Changing a minibinder for a Natrinema DUF7344 protein, one question at a time

Target, the DUF7344 domain-containing protein from Natrinema: MEYETHPPVTDEQTIDTLFALLRNRYRRDVVDILSERESSMPLHDLAAVVATAETGPESDRASTERTHEVAATLHHSHLPKLDDADIVDYDTETHSVTPVRATALAALMRSVENGR
Starting minibinder, 76 residues, which serves as the first template: SRRRRELARRAEDLIYFLVLVLGLGDPEEYVGSVDFDDVDEIERALDELISRISSRRARRFFRRIAREIVRELRAA

Backbone model:
Amino acid sequence: MEYETHPPVTDEQTIDTLFALLRNRYRRDVVDILSERESSMPLHDLAAVVATAETGPESDRASTERTHEVAATLHHSHLPKLDDADIVDYDTETHSVTPVRATALAALMRSVENGR
Amino acid sequence: SRRRRELARRAEDLIYFLVLVLGLGDPEEYVGSVDFDDVDEIERALDELISRISSRRARRFFRRIAREIVRELRAA
């Protein structure tokens, strides 16, 4: 009997990958930022939001350099990992990031958080 | 073995995630306090963390995942 495949967060292999992915703050920030979107976001815009979340308002010079550093790290490491797991669709030619399963993953995180 | 270490890492990642999202302090400190060579300790940590999830549906989901990891660890 073939296993019954359902949303990305229910497959055992996919689920284990998701927990490993979520240990990194940049990847969590990307998931949170994209979880409320239906459209793509340019890499540099995403990196600016991530860098701002990291340190808050600072001098424009430091923020600009930090944004470029974050963009490089997202491009070379985190977005490929999120793409491989179908959390986002990262187009390496246009540097465009589209949410695919970010909303479902954010909902999973919130299902645990809602303990009062 | 490599398989044993991989399974222990999967358990650590799940424990890390639960501590983080439940807001139970520093996940690095928590996972550092768990002996991942001791399957019984892993199971107890997972059971404790999952019991703190208020949603019955979410608890059932994470219990299924945790039971599978523990089962594989005991078999490795």
């Amino acid at each position: 009997m073939e296993y019954e495949t359902h949303p990305p967060v229910t497959d055992e292999q996919t689920i284990d990958t998701l927990f490993a992915l979520l240990r990194n703050r940049y990847r969590r920030d990307v998931v949170d930022i994209l979880s409320e979107r239906e459209s793509s976001m340019p890499l540099h815009d995403l990196a600016a939001v991530v860098a701002t979340a990291e340190t808050g308002p600072e001098s424009d010079r430091a923020s600009t350099e930090r944004t470029h550093e974050v963009a490089a790290t997202l491009h070379h490491s985190h977005l490929p990992k999120l793409d491989d797991a179908d959390i986002v669709d990262y187009d390496t030619e246009t540097h465009s990031v589209t949410p695919v399963r970010a909303t479902a993953l954010a909902a999973l995180m919130r299902s645990v958080e809602n303990g009062r | 073995s490599r398989r044993r270490r991989e399974l222990a890492r999967r358990a650590e990642d799940l424990i890390y995630f639960l501590v983080l999202v439940l807001g139970l302090g520093d996940p690095e400190e928590y996972v550092g306090s768990v002996d991942f060579d001791d399957v019984d300790e892993i199971e107890r940590a997972l059971d404790e963390l999952i019991s703190r999830i208020s949603s019955r549906r979410a608890r059932r989901f994470f219990r299924r995942i945790a039971r599978e990891i523990v089962r594989e660890l005991r078999a490795a």
Every structure here is a computed model, and every verdict on binding comes from scoring those models, not from a measurement.

Problem: Binder residue E12 lies in helix 1. The first design makes the replacement E12R, turning a negative side chain into a positive one. What happens to binding?

Solution: Predicted affinity decreases sharply, so the template stays as it is. In the template, binder E12 forms a salt bridge with target R23. The model finds no dependable placement for R12, so its new contacts can't be read. The loss of attraction to R23, with two positive charges now facing each other, is probably part of the cost.

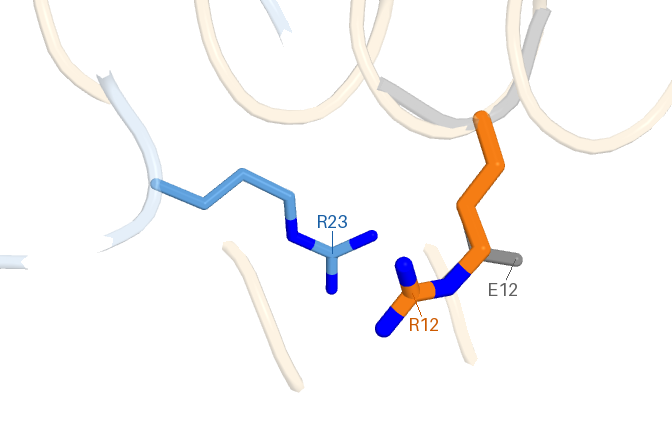
Close-up of E12R laid onto the earlier design's pose, with the old side chain in gray, the new one in orange and target R23 in blue. Here and below, any dashes link polar atoms that lie close in one sampled model; some don't hold up in repeat predictions, and the text doesn't count them.

Problem: One position along helix 1 is binder D13. The replacement D13Q keeps a polar side chain of similar shape but removes the charge. Does the charge matter?

Solution: The design is predicted to impair binding badly, and the template is kept. Binder D13 rests against target F19 and A20 and forms a salt bridge with target R23. The placement of Q13 is too uncertain to describe. Glutamine is neutral and can't form that salt bridge, which likely accounts for some of the loss.

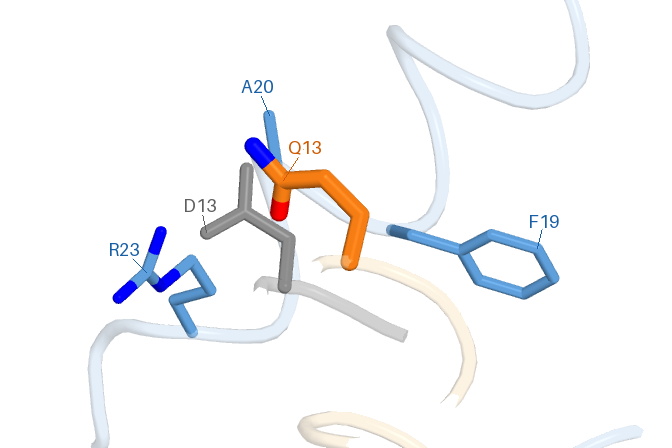
Close-up of D13Q with target F19, A20 and R23.

Problem: Binder F17 is also in helix 1. F17Y adds a single hydroxyl group to the ring. Is so small a change harmless?

Solution: Computed binding goes down, and the template doesn't change. F17 lies against target F19, L22, M109 and V112, whereas Y17 keeps only F19 and L22. Elsewhere, binder R10 loses its salt bridge with target E12, and binder L18 loses its contact with V112. A polar hydroxyl probably suits this greasy patch less well than a plain ring.

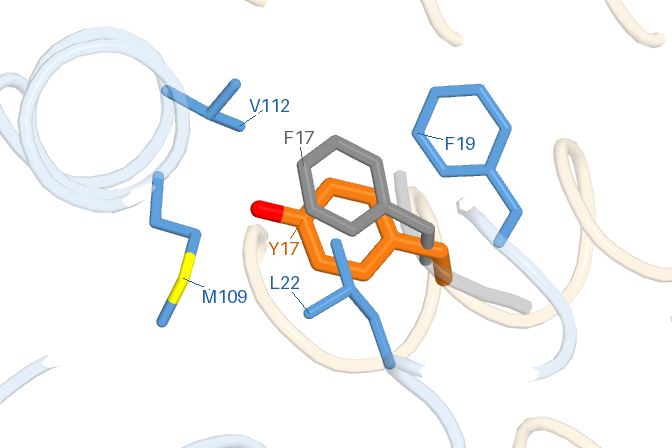
Close-up of F17Y with target F19, L22, M109 and V112.

Problem: Next to it in helix 1 is binder Y16. What if this aromatic residue becomes a charged one, Y16R?

Solution: This design is predicted to diminish binding by a wide margin, so the template stands. Y16 sits against target R23. No reliable position emerges for R16, but an arginine here would bring positive charge towards positive charge, a likely reason for the drop.

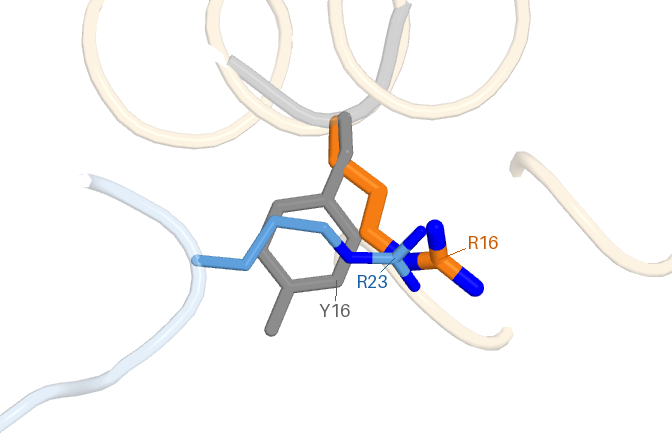
Close-up of Y16R laid onto the earlier design's pose, with target R23.

Problem: Binder R10, near the start of helix 1, is replaced by histidine, R10H. Can a smaller, more weakly basic side chain do the same work?

Solution: Not according to the model: predicted affinity decreases, and the template is retained. R10 forms salt bridges with target E12 and D16 and also lies against D16. H10 stays beside D16 and hydrogen-bonds to it, but both salt bridges are gone, as is the contact between binder L18 and target V112. Histidine is mostly neutral at ordinary pH, so it probably answers these two acids less strongly.

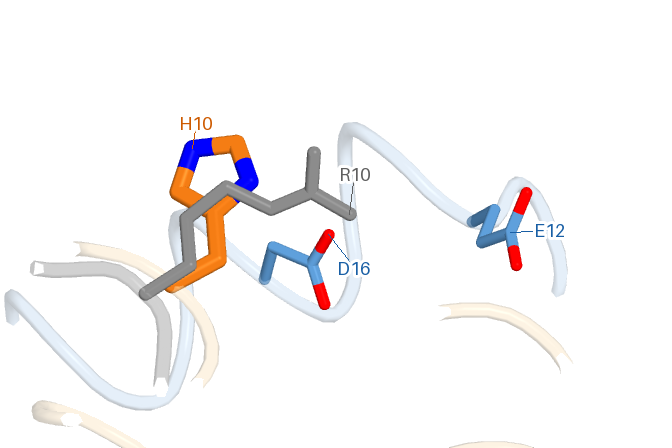
Close-up of R10H with target E12 and D16.

Problem: F17Y returns, now paired with I65V, which trims a greasy side chain in helix 4. Does the second replacement change the picture?

Solution: Computed binding goes down again, and the template remains. Y17 touches target F19, L22 and M109 but not V112. V65 keeps the contact with target I15 that I65 had, but loses F19. The R10 salt bridge with target E12 and the L18 contact with V112 disappear too. The result agrees with the earlier tyrosine at position 17, but what I65V does by itself can't be told from this pair.

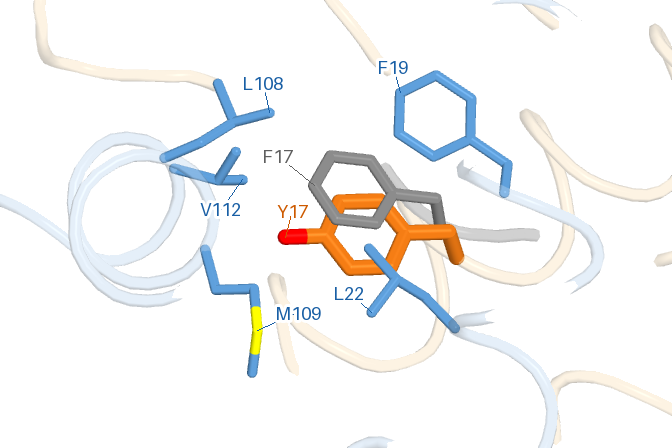
Close-up of F17Y, from the design that also carries I65V, with target F19, L22, L108, M109 and V112.

Problem: Binder D13 has greasy target residues close by as well as a charged one. Would a large aromatic ring, D13F, serve better there?

Solution: It is predicted to impair binding severely, and the template carries on unchanged. The contacts at stake are those with F19 and A20 and the salt bridge with R23. The model can't place F13 with any certainty. Like glutamine, phenylalanine has no charge to offer R23, which is the likeliest common thread.

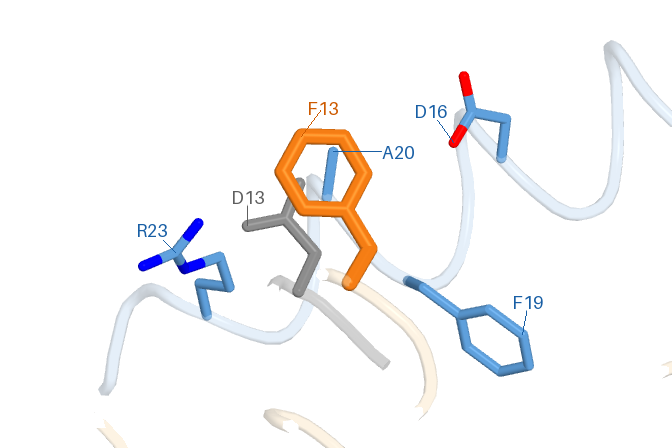
Close-up of D13F with target D16, F19, A20 and R23.

Problem: Two replacements in helix 1 arrive together: E12K, another positive residue at position 12, and L20A, which cuts a greasy side chain short. Where does the pair land?

Solution: Predicted affinity hardly moves, and the template is kept. K12 merely grazes target R23, where E12 had a salt bridge, and A20 only brushes target R28, which L20 had rested against. Binder S54 gains a hydrogen bond to target N114, which may offset some of this. Since the two came as a pair, neither can be called harmless alone.

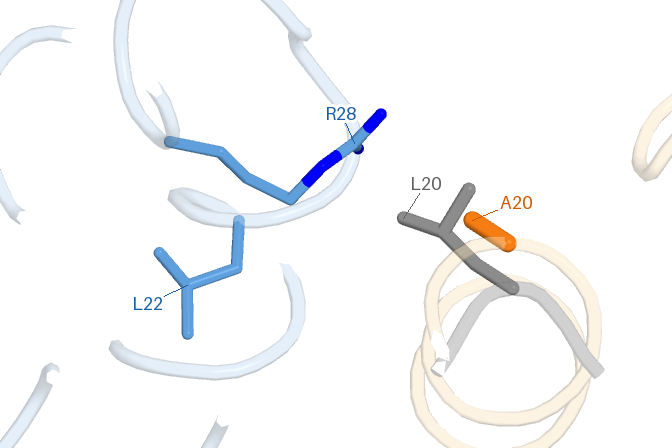
Close-up of L20A, from the design that also carries E12K, with target L22 and R28.

Problem: What if position 12 takes proline, E12P, in the body of helix 1?

Solution: Computed binding goes down steeply, and the template holds. The salt bridge between E12 and target R23 has no counterpart, and P12 has no trustworthy position in the model. Proline commonly disrupts the middle of a helix, so the damage may reach beyond this one contact.

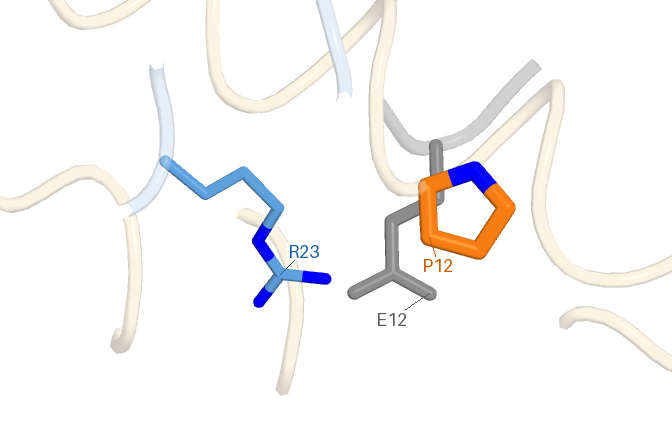
Close-up of E12P with target R23.

Problem: Binder I53 sits in the loop before helix 4. I53Y swaps a compact greasy side chain for a larger one with a polar tip. Is there room?

Solution: The design is predicted to diminish binding greatly, so the template is untouched. I53 rests against target V112, while Y53 has no settled place. Tyrosine's extra bulk is a plausible cause, though the contacts alone don't prove it.

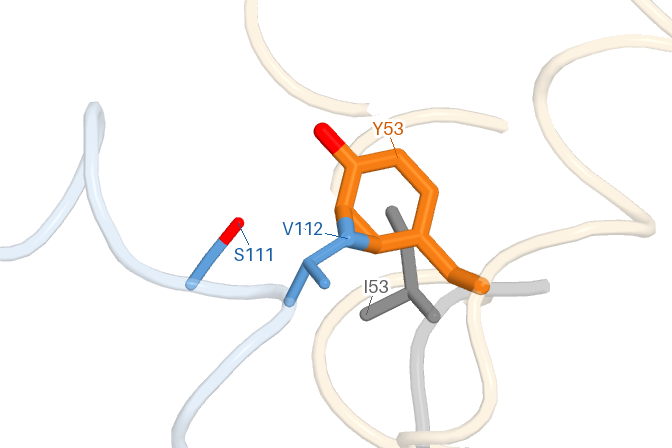
Close-up of I53Y with target S111 and V112.

Problem: Back at position 12, E12D keeps the negative charge on a slightly shorter side chain. Does one carbon make a difference?

Solution: Predicted affinity increases, and this design becomes the new template. D12 forms the same salt bridge with target R23 that E12 did, while binder L18 loses its contact with V112. The listed contacts therefore don't explain the gain. They show only that the charge pairing survives.

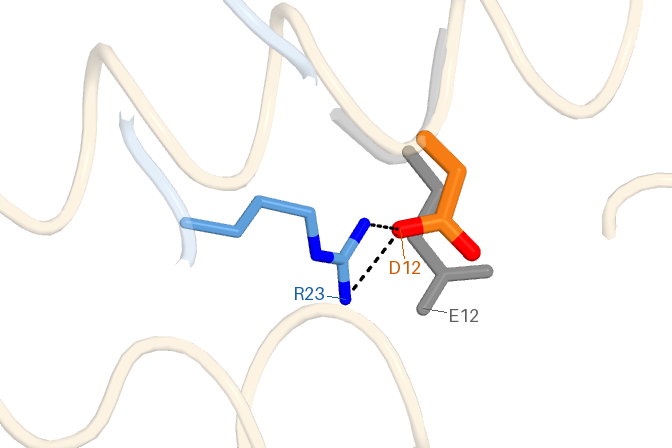
Close-up of E12D with target R23.

Problem: On the D12 template, two replacements are made at once: L20Y in helix 1 and E68R in helix 4, the second placing a positive charge near target acids. Do they help?

Solution: Together they are predicted to impair binding heavily, and the D12 template stays. R68 does form salt bridges with target E12 and D16, where E68 only lay against E12. Y20, however, holds no lasting contact, whereas L20 touched target R28. The whole binder shifts, and V21 trades target V112 for R28. New salt bridges don't rescue this design, but the pair alone can't say which replacement does the harm.

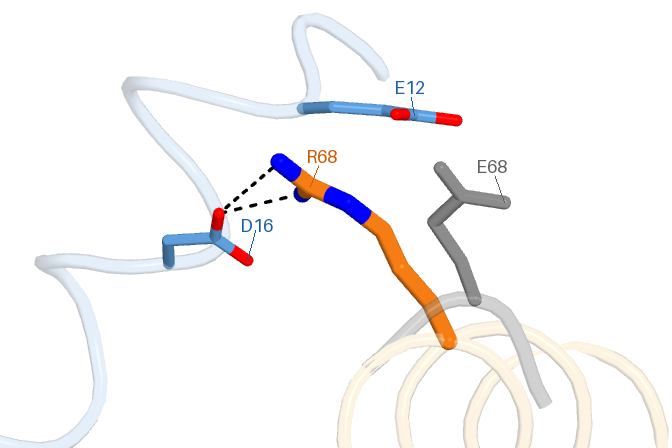
Close-up of E68R, from the design that also carries L20Y, with target E12 and D16.

Problem: Now L20Y is made alone. Is it enough to spoil the design?

Solution: It is: computed binding goes down by a large amount, and the template is unchanged. L20's contact with target R28 is not dependably replaced, as Y20 has no clear position. Tyrosine is bulkier and more polar than leucine, and probably fits poorly here.

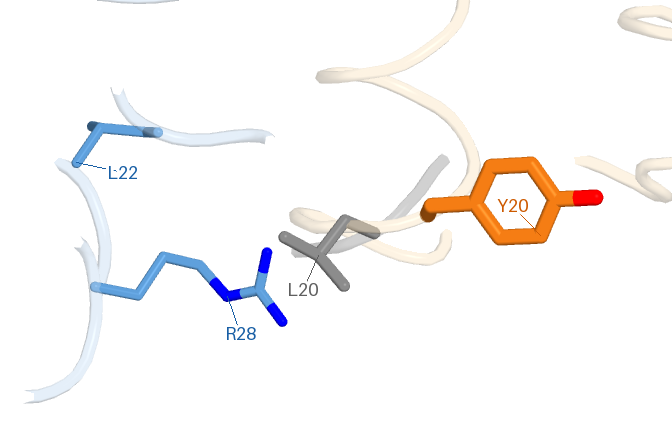
Close-up of L20Y with target L22 and R28.

Problem: Binder G23 is in the loop after helix 1 and has no lasting contact with the target. Can G23Y create one?

Solution: Barely, and predicted affinity stays about level, so the template is kept. Y23 just reaches target E113. So slight a contact would be expected to add little.

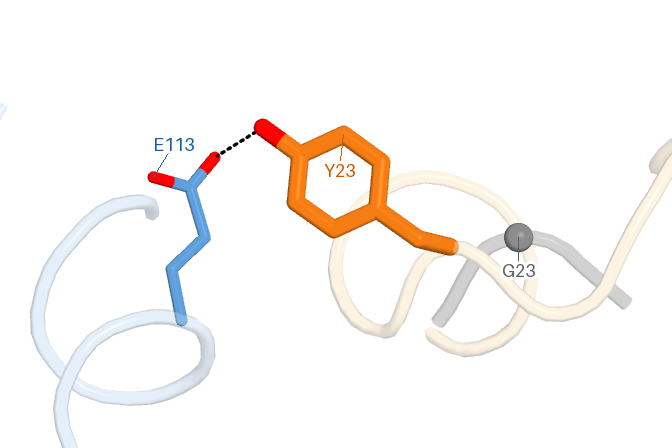
Close-up of G23Y with target E113.

Problem: Two neighbors in helix 1 change together: R10K, which keeps its positive charge, and D13Y, which gives up a negative one. What does the pair do?

Solution: It is predicted to diminish binding drastically, and the template survives. R10 had a salt bridge with target D16, and D13 had one with R23 plus contacts with F19 and A20. Neither new side chain is placed with confidence. The missing charge at position 13 is a reasonable suspect, given the earlier losses there, but R10K is not cleared.

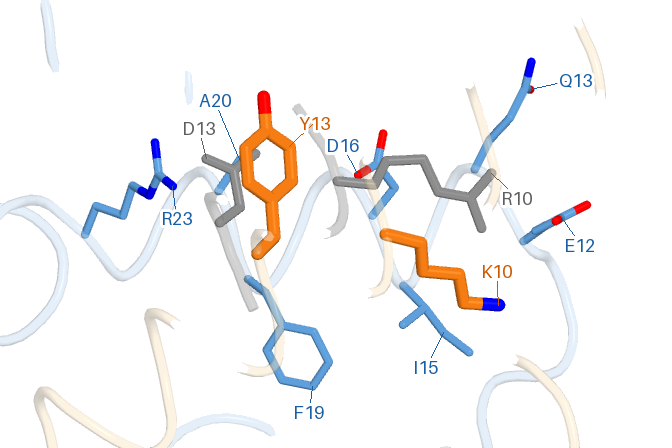
Close-up of R10K and D13Y with target residues including E12, D16, F19, A20 and R23.

Problem: The next pair is V21P, near the end of helix 1, and F61Y, in helix 4. Proline in a helix is a risk, so how does this design fare?

Solution: It is predicted to improve binding, and it becomes the template. P21 keeps V21's contacts with target V112 and E113 but loses M109. Y61 rests against target L108, where F61 touched I15. Around them, Y16's side chain hydrogen-bonds to the backbone of R23, F17 reaches L108, and L18 regains V112. These wider gains may explain the result, but the credit can't be divided between the two replacements.

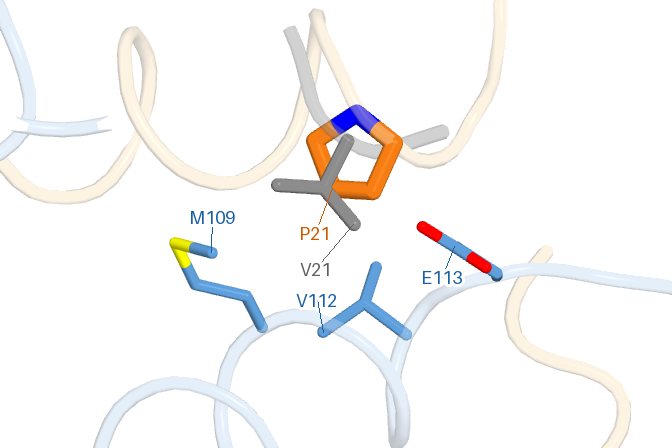
Close-up of V21P, from the design that also carries F61Y, with target M109, V112 and E113.

Problem: With Y61 in place, position 21 changes again: P21F. Does a large aromatic ring suit the spot?

Solution: Predicted affinity increases once more, and the template is replaced by this design. F21 keeps target V112 and E113 and adds R28 and M109. A larger greasy surface is the likely reason, since it covers more of the target than proline did.

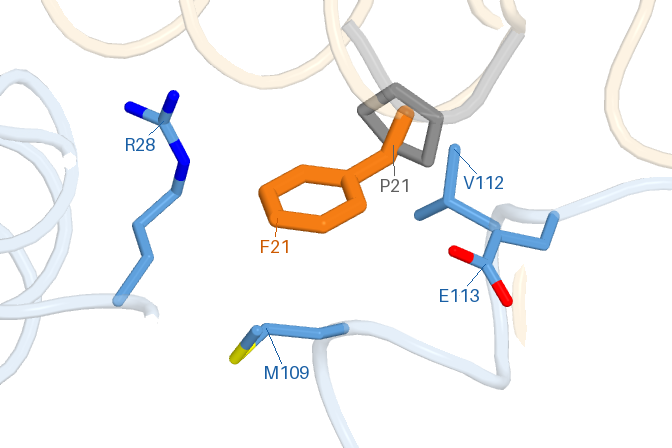
Close-up of P21F with target R28, M109, V112 and E113.

That design is the best of the series, with a computed ranking far above the start. It differs by E12D, V21F and F61Y: SRRRRELARRADDLIYFLVLFLGLGDPEEYVGSVDFDDVDEIERALDELISRISSRRARRYFRRIAREIVRELRAA

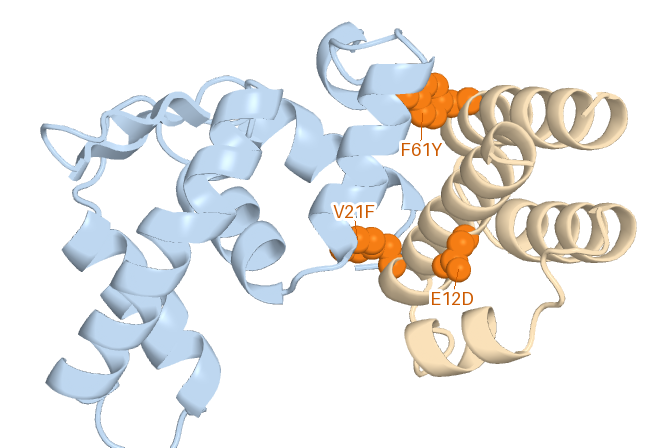
The whole final complex, with the target in pale blue, the binder in pale orange and the side chains that differ from the start as orange spheres.

What does this target want from a binder? The predictions favor a helix 1 that matches charge with charge and grease with grease. Position 13 needs aspartate facing target R23, as every design without it fares far worse, though one of them also changed R10. Position 12 does best with aspartate. Arginine and proline there are costly, while lysine was neutral only alongside L20A. Position 10 favors arginine, facing target E12 and D16. Histidine is weaker, and lysine was never tried alone.

Position 17 wants phenylalanine against F19, L22, M109 and V112, since tyrosine lost ground both times, once with I65V beside it. Position 16 prefers tyrosine to arginine near R23. Position 21 rewards a broad greasy ring. Leucine at 20 and isoleucine at 53 should not be swapped for tyrosine. Tyrosine at 61 belongs to the best design, but its own share is unknown, and position 23 seems indifferent.

The things to avoid, then, are arginine at positions facing R23, loss of the negative charge at 13, proline in the middle of helix 1, and added bulk where a compact greasy residue already fits.